Nanobody design against a TusA-related sulfurtransferase

The target was a TusA-related sulfurtransferase from Bacillota. Its site comprised one face of an N-terminal helix, the loop after it, and a short strand leading into another loop.

Target sequence: MTKQEFLKKIDTDKLNIGEYIIILDKLSDAPLVLGCVYDQGVWNVYETRERGGHFIIKKIDNEDEAFDYFYKIVLSQHNRLNN

Starting nanobody (VHH): EVQLVESGGGLVQPGGSLRLSCAASGFTVRKAYMYWVRQAPGKGLEWVSEISPGSGATKYPQSVRGRFTISRDNAKNTLYLQMNSLRPEDTAVYYCAKGHYFESDRGPIRVIEVRGQGTLVTVSS

This is the structural model for those sequences.
């Protein structure tokens, strides 16, 4: 899915990620972040540590594949909170 | 192309006031959730104000409530942050941000889609 389709899907699915913030513009080292950002020619799906700093989960060339993968990461966070 | 340009940062003494501005282009500020977020040295991003599309409802975290006021001028497509009773812990780079707010039954999802380059606010004697 595209970034815009991802945003519509997040709105539709009424997910719950607790105190996490989604960052789509650039890499962040802030705690409690899930992100998918285009940097240096590739999409970076990442998360941040509780004490700060980011960890790249996967680098993906294609936008649609990147946001499909990132949605699974967001959904995984939602499922952890709704067990 | 969405662009956000912050201005109005500077050096101010504790207890002072400062007004930040954010000139927006490529979208209509009134139609988006707009945020001020800040990053203190060695710290993460902290949102410090939110204004909703349309109605212009505002929200603040407890750390700035009563001291900071977000506003917008729809005719100028410009966002403002009035900061009063400034403290040394308010020292940070302040970013204007276009985002999204999605309702959920266990709390909202906030998304930061675009930020500007930021403006430095230093609160020191």
């Amino acid at each position: 899915m595209t970034k815009q389709e991802f945003l519509k899907k997040i709105d539709t699915d009424k997910l719950n990620i607790g105190e996490y913030i989604i960052i789509l513009d650039k890499l962040s080292d802030a705690p409690l972040v899930l992100g998918c950002v285009y940097d240096q020619g590739v999409w970076n799906v990442y998360e941040t540590r509780e004490r700060g700093g980011h960890f790249i989960i996967k680098k993906i060339d294609n936008e649609d594949e990147a946001f499909d993968y990132f949605y699974k990461i967001v959904l995984s966070q939602h499922n952890r909170l709704n067990n | 192309e969405v662009q956000l340009v912050e201005s109005g940062g500077g050096l101010v003494q504790p207890g002072g006031s400062l007004r930040l501005s954010c000139a927006a282009s490529g979208f209509t500020v009134r139609k988006a959730y707009m945020y001020w977020v800040r990053q203190a040295p060695g710290k993460g991003l902290e949102w410090v104000s939110e204004i909703s599309p349309g109605s212009g409802a505002t929200k603040y975290p407890q750390s700035v409530r009563g001291r900071f006021t977000i506003s917008r001028d729809n005719a100028k497509n410009t966002l403002y942050l009035q900061m009063n009773s400034l403290r040394p812990e308010d020292t940070a780079v302040y970013y204007c941000a276009k985002g999204h707010y999605f309702e959920s039954d266990r709390g909202p999802i906030r998304v930061i889609e675009v930020r500007g380059q930021g403006t430095l606010v230093t609160v020191s004697s």

All structures and binding effects described here were computed, and none was measured. Numbering is sequential along each chain and follows no antibody scheme.

The starting nanobody engaged mainly through CDR3. Its R110 and I112 paired backbone to backbone with target I22 and L24, while H100, F102, I109 and V111 covered a hydrophobic surface formed by target L7, I10, L15, I17, I22 and L24. Binder S104 and R106 added hydrogen bonds, and framework R115 formed a salt bridge with target D25. Each trial edited the incumbent, the best design so far, and was compared with it.

Trial 1 combined H100M, S104Y and V111K in CDR3 and was expected to reduce affinity sharply. In the incumbent, H100 touched target L7, S104 hydrogen-bonded to the backbone of target K14 and L15, and V111 sat against target L7, I22 and L24. The variant could not be placed reliably. Burying a charged lysine was one plausible cause, although no edit was isolated.

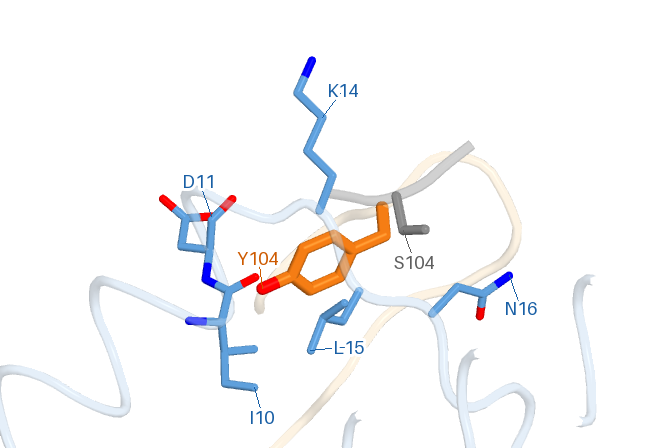
Binder S104Y near target D11, K14 and L15, with the old side chain gray, the new one orange and target residues blue. Only one of the repeated predictions is pictured each time, with dashes for its possible hydrogen bonds; the discussion ignores those that don't recur across predictions.

Trial 2, G107L in CDR3, was expected to enhance affinity. Glycine had made no lasting contact, whereas leucine lay against G18 and E19 in the target loop. The side chain probably helped by covering unused surface, where the target's glycine allowed a close approach. G107L was carried forward.

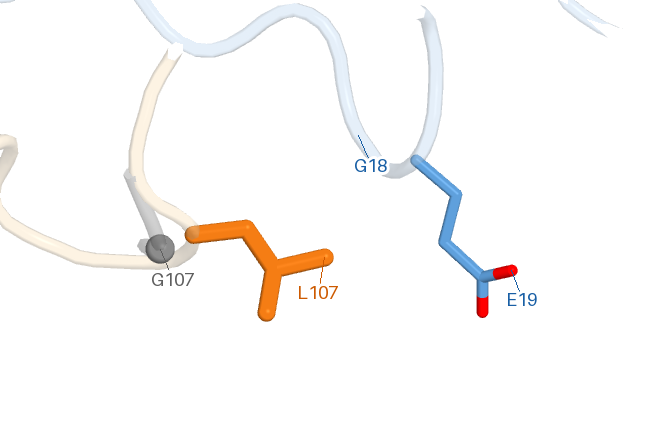
Binder G107L beside target G18 and E19.

Trial 3 made V111F, which was expected to reduce affinity greatly. Valine had fitted among target L7, I22 and L24, and with phenylalanine no dependable complex emerged. Both residues are hydrophobic, so the likely problem was an aromatic ring too large for the space between helix and strand.

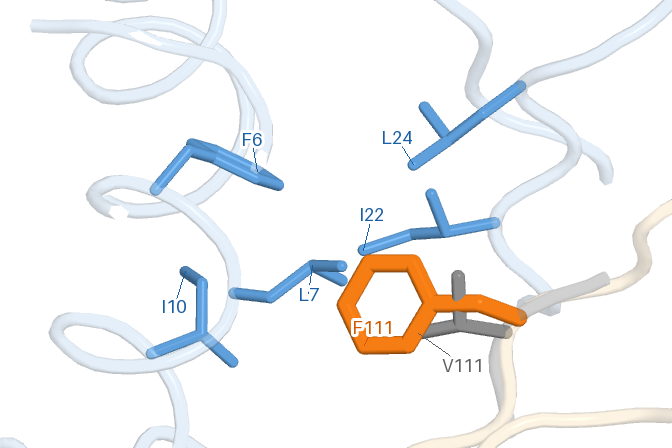
Binder V111F among target F6, L7, I10, I22 and L24.

In trial 4, R106K, V111G and E113D together were expected to reduce affinity steeply. Binder R106 had rested on target N16, V111 on the hydrophobic patch, and E113 had hydrogen-bonded to target Q4. The variant's binding mode was uncertain. Glycine may have left a cavity and the shorter aspartate may have fallen short of its partner, but the effects could not be separated.

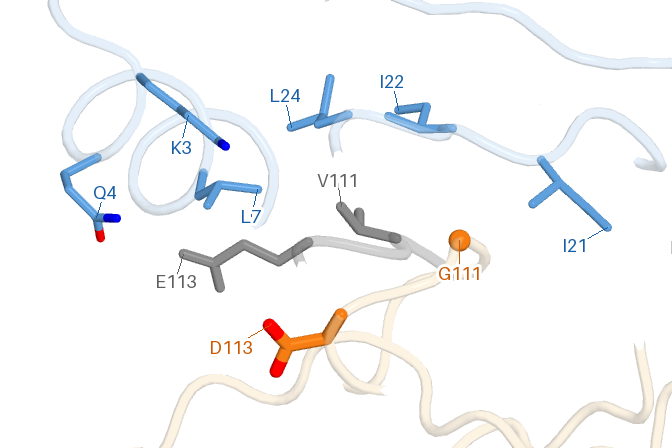
Binder V111G and E113D with target Q4, L7, I22 and L24.

Trial 5 paired R106D with the reversion L107G and was expected to reduce affinity. Aspartate still touched target N16, as arginine had, while glycine gave up the contacts with target G18 and E19. This agreed with trial 2 on the value of leucine, although the charge reversal at 106 might also have contributed.

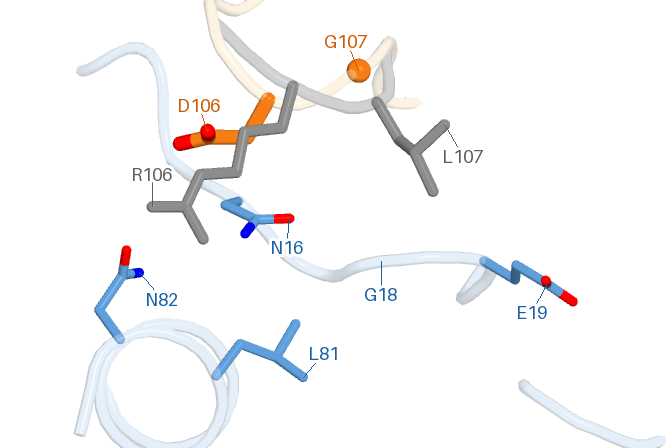
Binder R106D and L107G near target N16, G18 and E19.

R106H and P108L, the edits of trial 6, were expected to reduce affinity severely. Binder R106 had contacted target N16, P108 had no consistent partner, and the variant lacked a credible placement. Proline restricts the backbone and may have shaped the CDR3 turn, but the histidine could equally have been responsible.

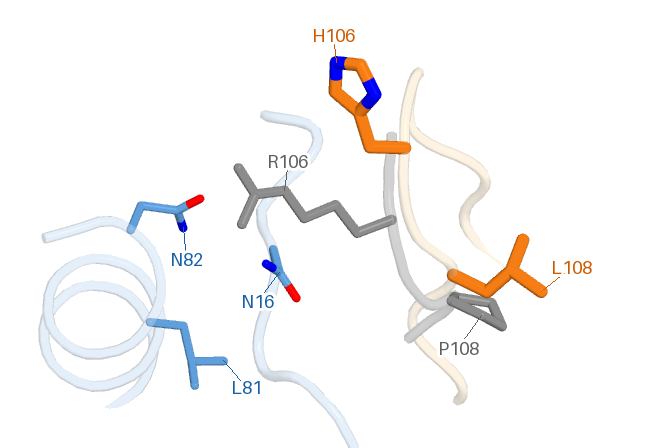
Binder R106H and P108L with target N16, L81 and N82.

Trial 7 introduced R110L and was expected to enhance affinity. Both residues lay against target I21 and kept the backbone pairing with I22, but leucine probably made a better nonpolar partner for the isoleucine. Elsewhere, framework L45 gained contact with target A30, and R115 a hydrogen bond to the backbone of target L27. Although binder S104 and E113 lost their hydrogen bonds, this variant became the incumbent.

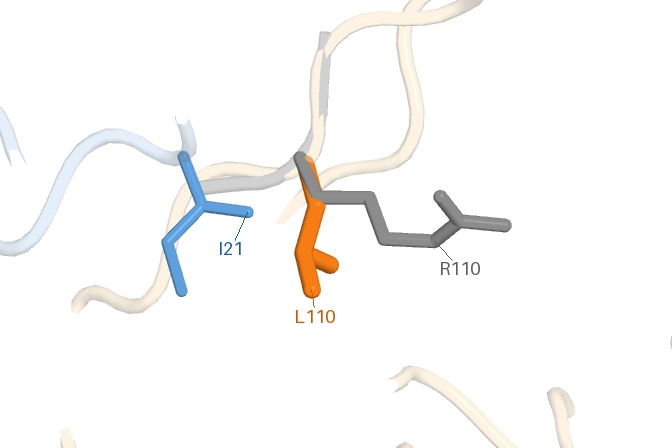
Binder R110L against target I21.

Trial 8 joined K31D in CDR1 with D105T in CDR3, a pair expected to enhance affinity. Position 31 made no steady contact before or after. Threonine brushed target K14 and N16, where aspartate had no stable contact, and neighboring S104 recovered its hydrogen bonds to the backbone of target K14 and L15. That suggested a better seated loop, though this trial alone could not assign the credit. Both edits were kept.

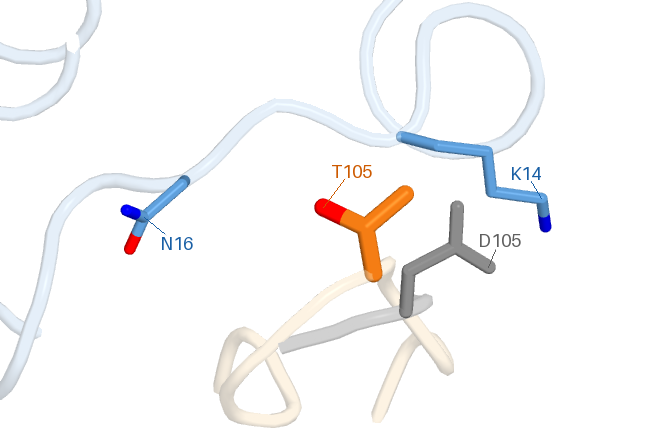
Binder D105T near target K14 and N16.

For trial 9, the combination of R106L, L110G and I112L was expected to reduce affinity heavily. The incumbent's R106 touched target N16, while L110 and I112 paired with the target strand and covered its I21 and I23. No trustworthy complex was obtained. Flexible glycine and the loss of a beta-branched isoleucine could both have destabilized the binder's strand, though neither was tested alone.

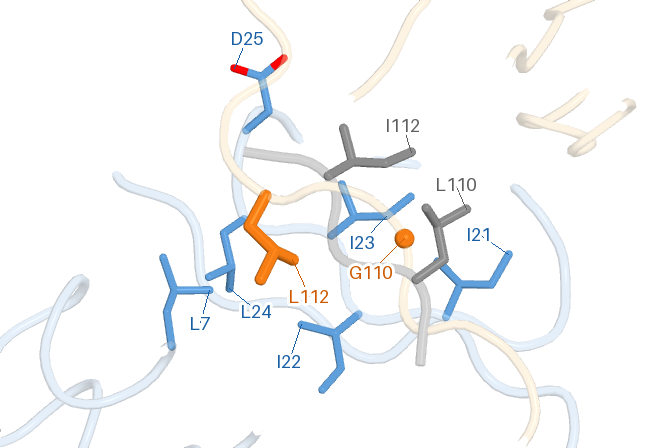
Binder I112L and L110G along target I21, I22, I23 and L24.

Trial 10 made F102Y in CDR3 and was expected to reduce affinity substantially. Phenylalanine had lain across L7, I10 and D11 of the target helix. Tyrosine kept the latter two contacts but exchanged packing against L7 for a hydrogen bond to its backbone, and binder S104 lost its hold on target K14 and L15. Accommodating the hydroxyl apparently shifted the loop at a cost the new bond did not repay.

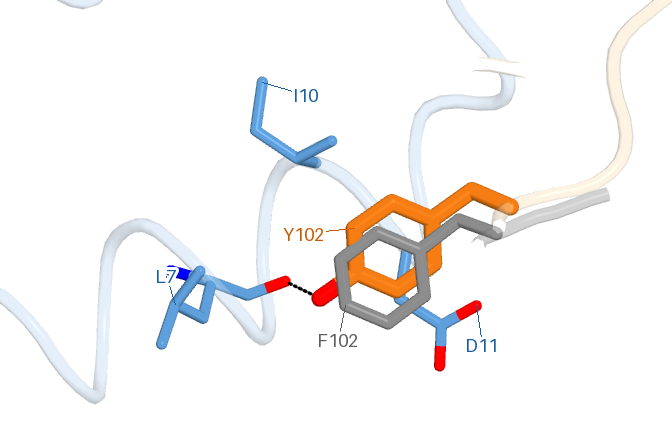
Binder F102Y against target L7, I10 and D11.

The reversion T105D in trial 11 was expected to reduce affinity. Threonine had grazed target K14 and N16, whereas aspartate grazed only K14, and binder S104 again lost its hydrogen bonds to the target backbone. Because binder D31 stayed in place, this trial isolated a benefit from threonine and left the value of K31D unknown.

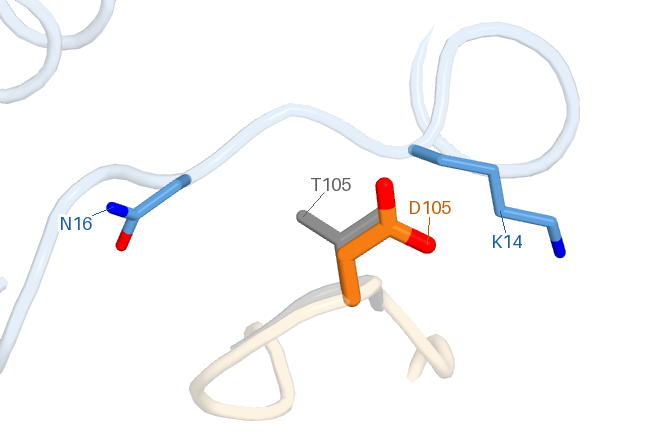
Binder T105D near target K14 and N16.

Trial 12, S104D, was expected to reduce affinity drastically. Serine had nestled against target K14 and hydrogen-bonded to the backbone of K14 and L15, while the aspartate variant had no convincing placement. A serine hydroxyl can donate a hydrogen bond and a carboxylate cannot, so a larger, charged group probably suited this stretch of backbone poorly.

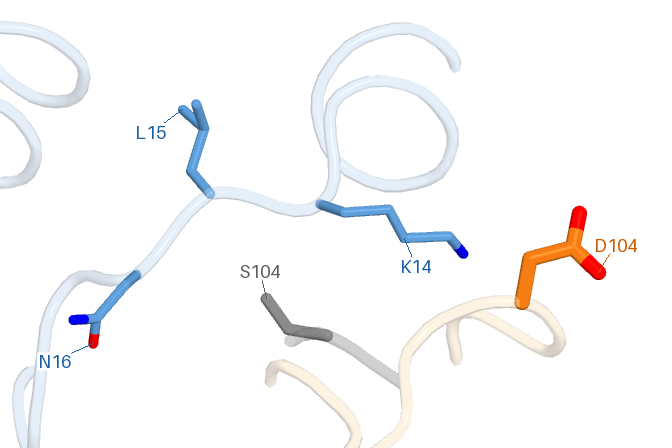
Binder S104D, laid onto the earlier design's pose, with target K14, L15 and N16.

With E113R, trial 13 was expected to reduce affinity by a wide margin. Glutamate had leaned on target L7, and the arginine variant could not be positioned with confidence. Extra bulk or repulsion from nearby target K3 might have been responsible, but the contacts did not settle this.

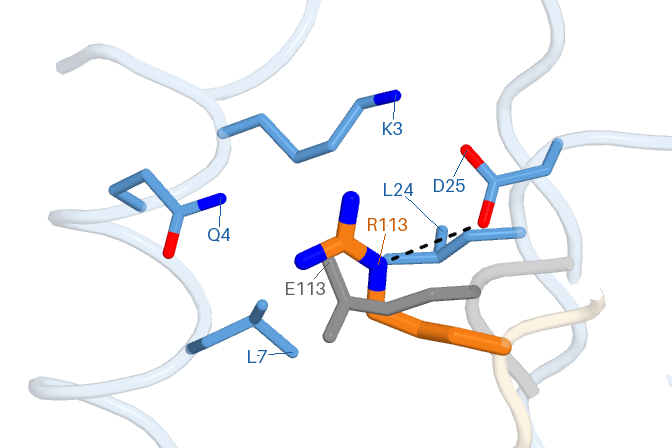
Binder E113R with target K3, Q4, L7 and D25.

Trial 14 combined R30G in CDR1 with the reversions T105D and L110R, and was expected to reduce affinity. Position 30 had no regular partner either way, and position 105 lost its light contacts. Arginine at 110 retained the contacts with target I21 and I22, but binder S104 no longer packed against target K14, and R115 lost its bond to target L27. The result fitted the earlier preferences for T105 and L110 without revealing the effect of R30G.

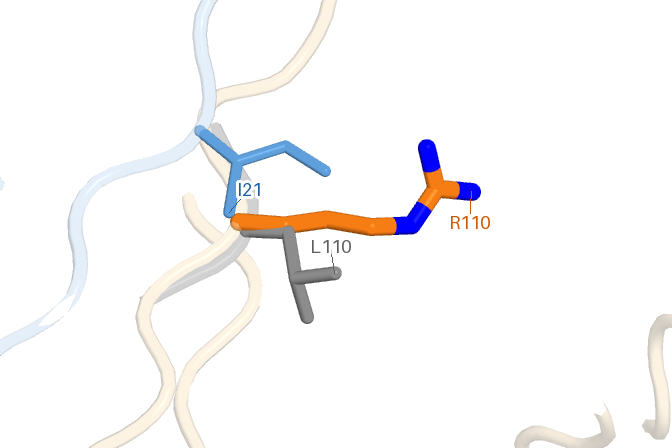
Binder L110R against target I21.

In trial 15, L110E was expected to reduce affinity strongly. Leucine had covered target I21 while pairing with I22, and glutamate yielded no reliable complex. Arginine had preserved both contacts, perhaps because its longer aliphatic stem could cover the isoleucine while holding the charge away. Glutamate offered less nonpolar surface for that role.

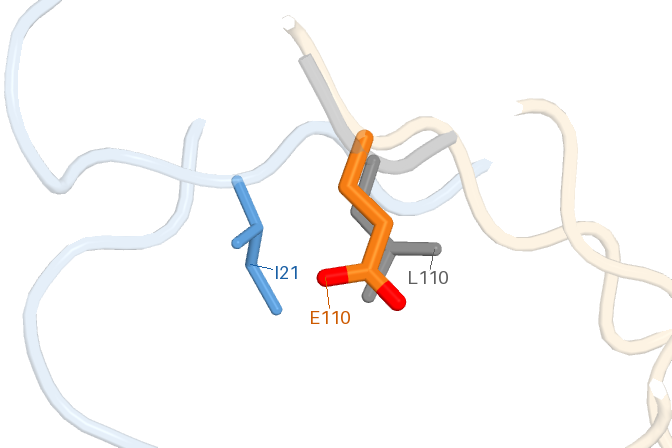
Binder L110E beside target I21.

Trial 16 made T105E and was expected to leave affinity about unchanged. In place of threonine's light contacts, glutamate formed a backbone-to-backbone hydrogen bond with target K14, while binder S104 lost its own bond to that residue. The exchange may have balanced out, and it suggested that charge alone did not explain aspartate's poorer showing here. The incumbent kept T105.

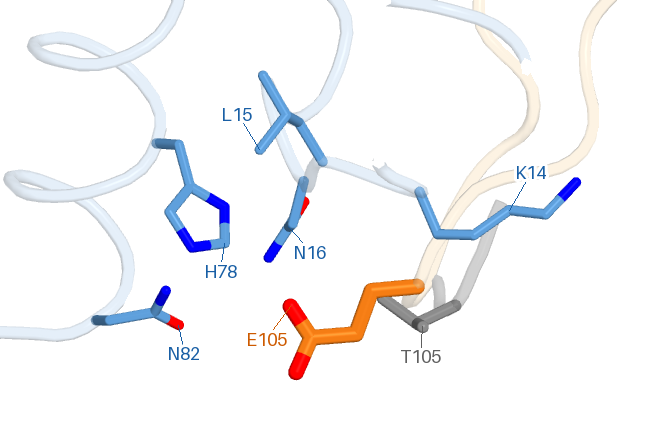
Binder T105E with target K14, L15 and N16.

V114Y, at the end of CDR3, was expected in trial 17 to reduce affinity markedly. Valine had only skimmed target D25, and tyrosine skimmed both K3 and D25. Binder E113 gained a salt bridge with target K3, but S104 lost its packing against target K14 and R115 its bond to target L27. The bulky ring may have displaced its neighbors, though these changes did not readily explain so large an effect.

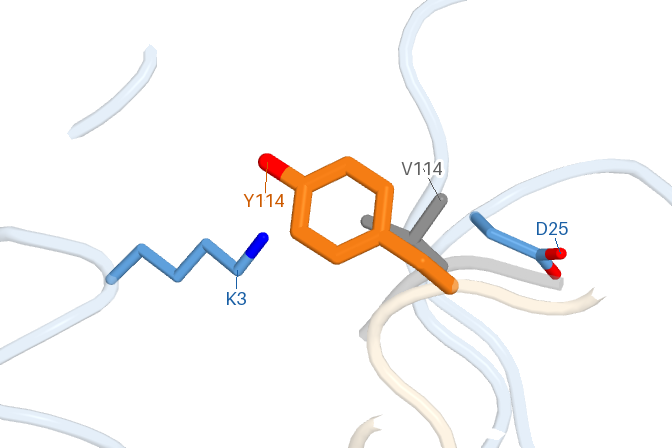
Binder V114Y near target K3 and D25.

Trial 18 brought together S55T in CDR2 with Y101R and V114N in CDR3, and was expected to enhance affinity. Positions 55 and 101 had no persistent target contact before or after, and asparagine touched target D25 as lightly as valine had. Neighboring binder R115 gained packing against D25, which may have helped, but no single edit could be credited. All three were carried forward.

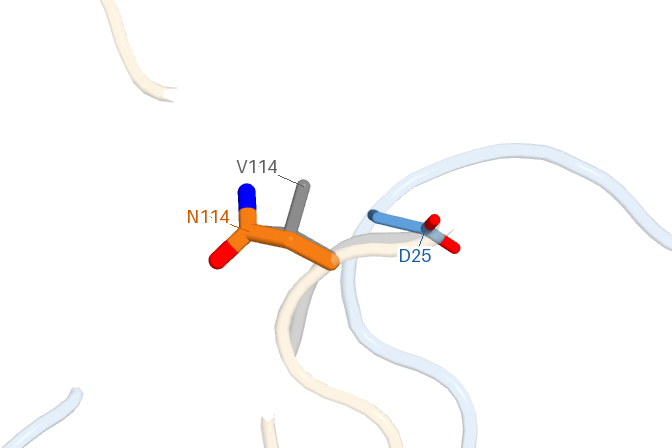
Binder V114N beside target D25.

The design from trial 18 was the best overall. It carried K31D, S55T, Y101R, D105T, G107L, R110L and V114N, which together were expected to enhance affinity greatly over the start, and its interface was predicted with confidence.

Final nanobody: EVQLVESGGGLVQPGGSLRLSCAASGFTVRDAYMYWVRQAPGKGLEWVSEISPGTGATKYPQSVRGRFTISRDNAKNTLYLQMNSLRPEDTAVYYCAKGHRFESTRLPILVIENRGQGTLVTVSS

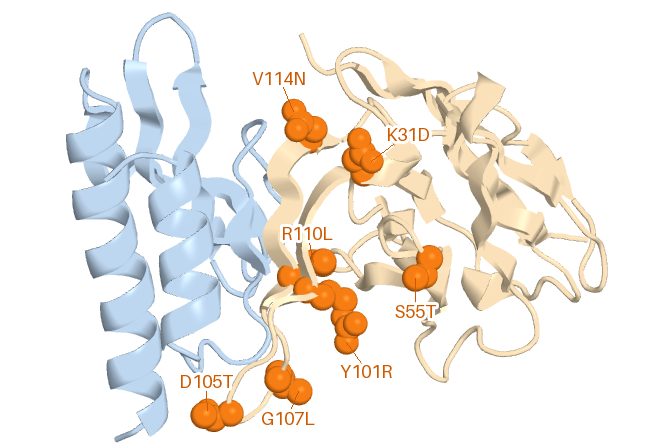
The whole final complex, with the target pale blue, the binder pale orange and side chains that differ from the start as orange spheres.

The predictions favored a CDR3 that paired with the target strand at I22 and L24 and covered the surrounding hydrophobic surface. On the binder, that meant leucine at 110 over target I21, isoleucines at 109 and 112, a compact valine at 111, and phenylalanine at 102 against the helix. Along the target loop, they favored a small hydrogen-bond donor at 104, threonine or glutamate over aspartate at 105, and leucine at 107 over target G18 and E19. Framework R115 held the other end through its salt bridge with target D25 and nearby backbone bonds.

The single edits that the predictions most disfavored put aromatic bulk at binder position 111 or 114, a hydroxyl on the ring at 102, an acidic side chain at 104 or 110, or arginine at 113. Glycine in the pairing strand, lysine at 111 and replacement of P108 also looked risky, although each appeared only alongside other edits. Overall, the modelled interface rewarded closely fitting nonpolar side chains around an intact backbone pairing, and an added hydrogen bond or salt bridge did not by itself raise predicted affinity.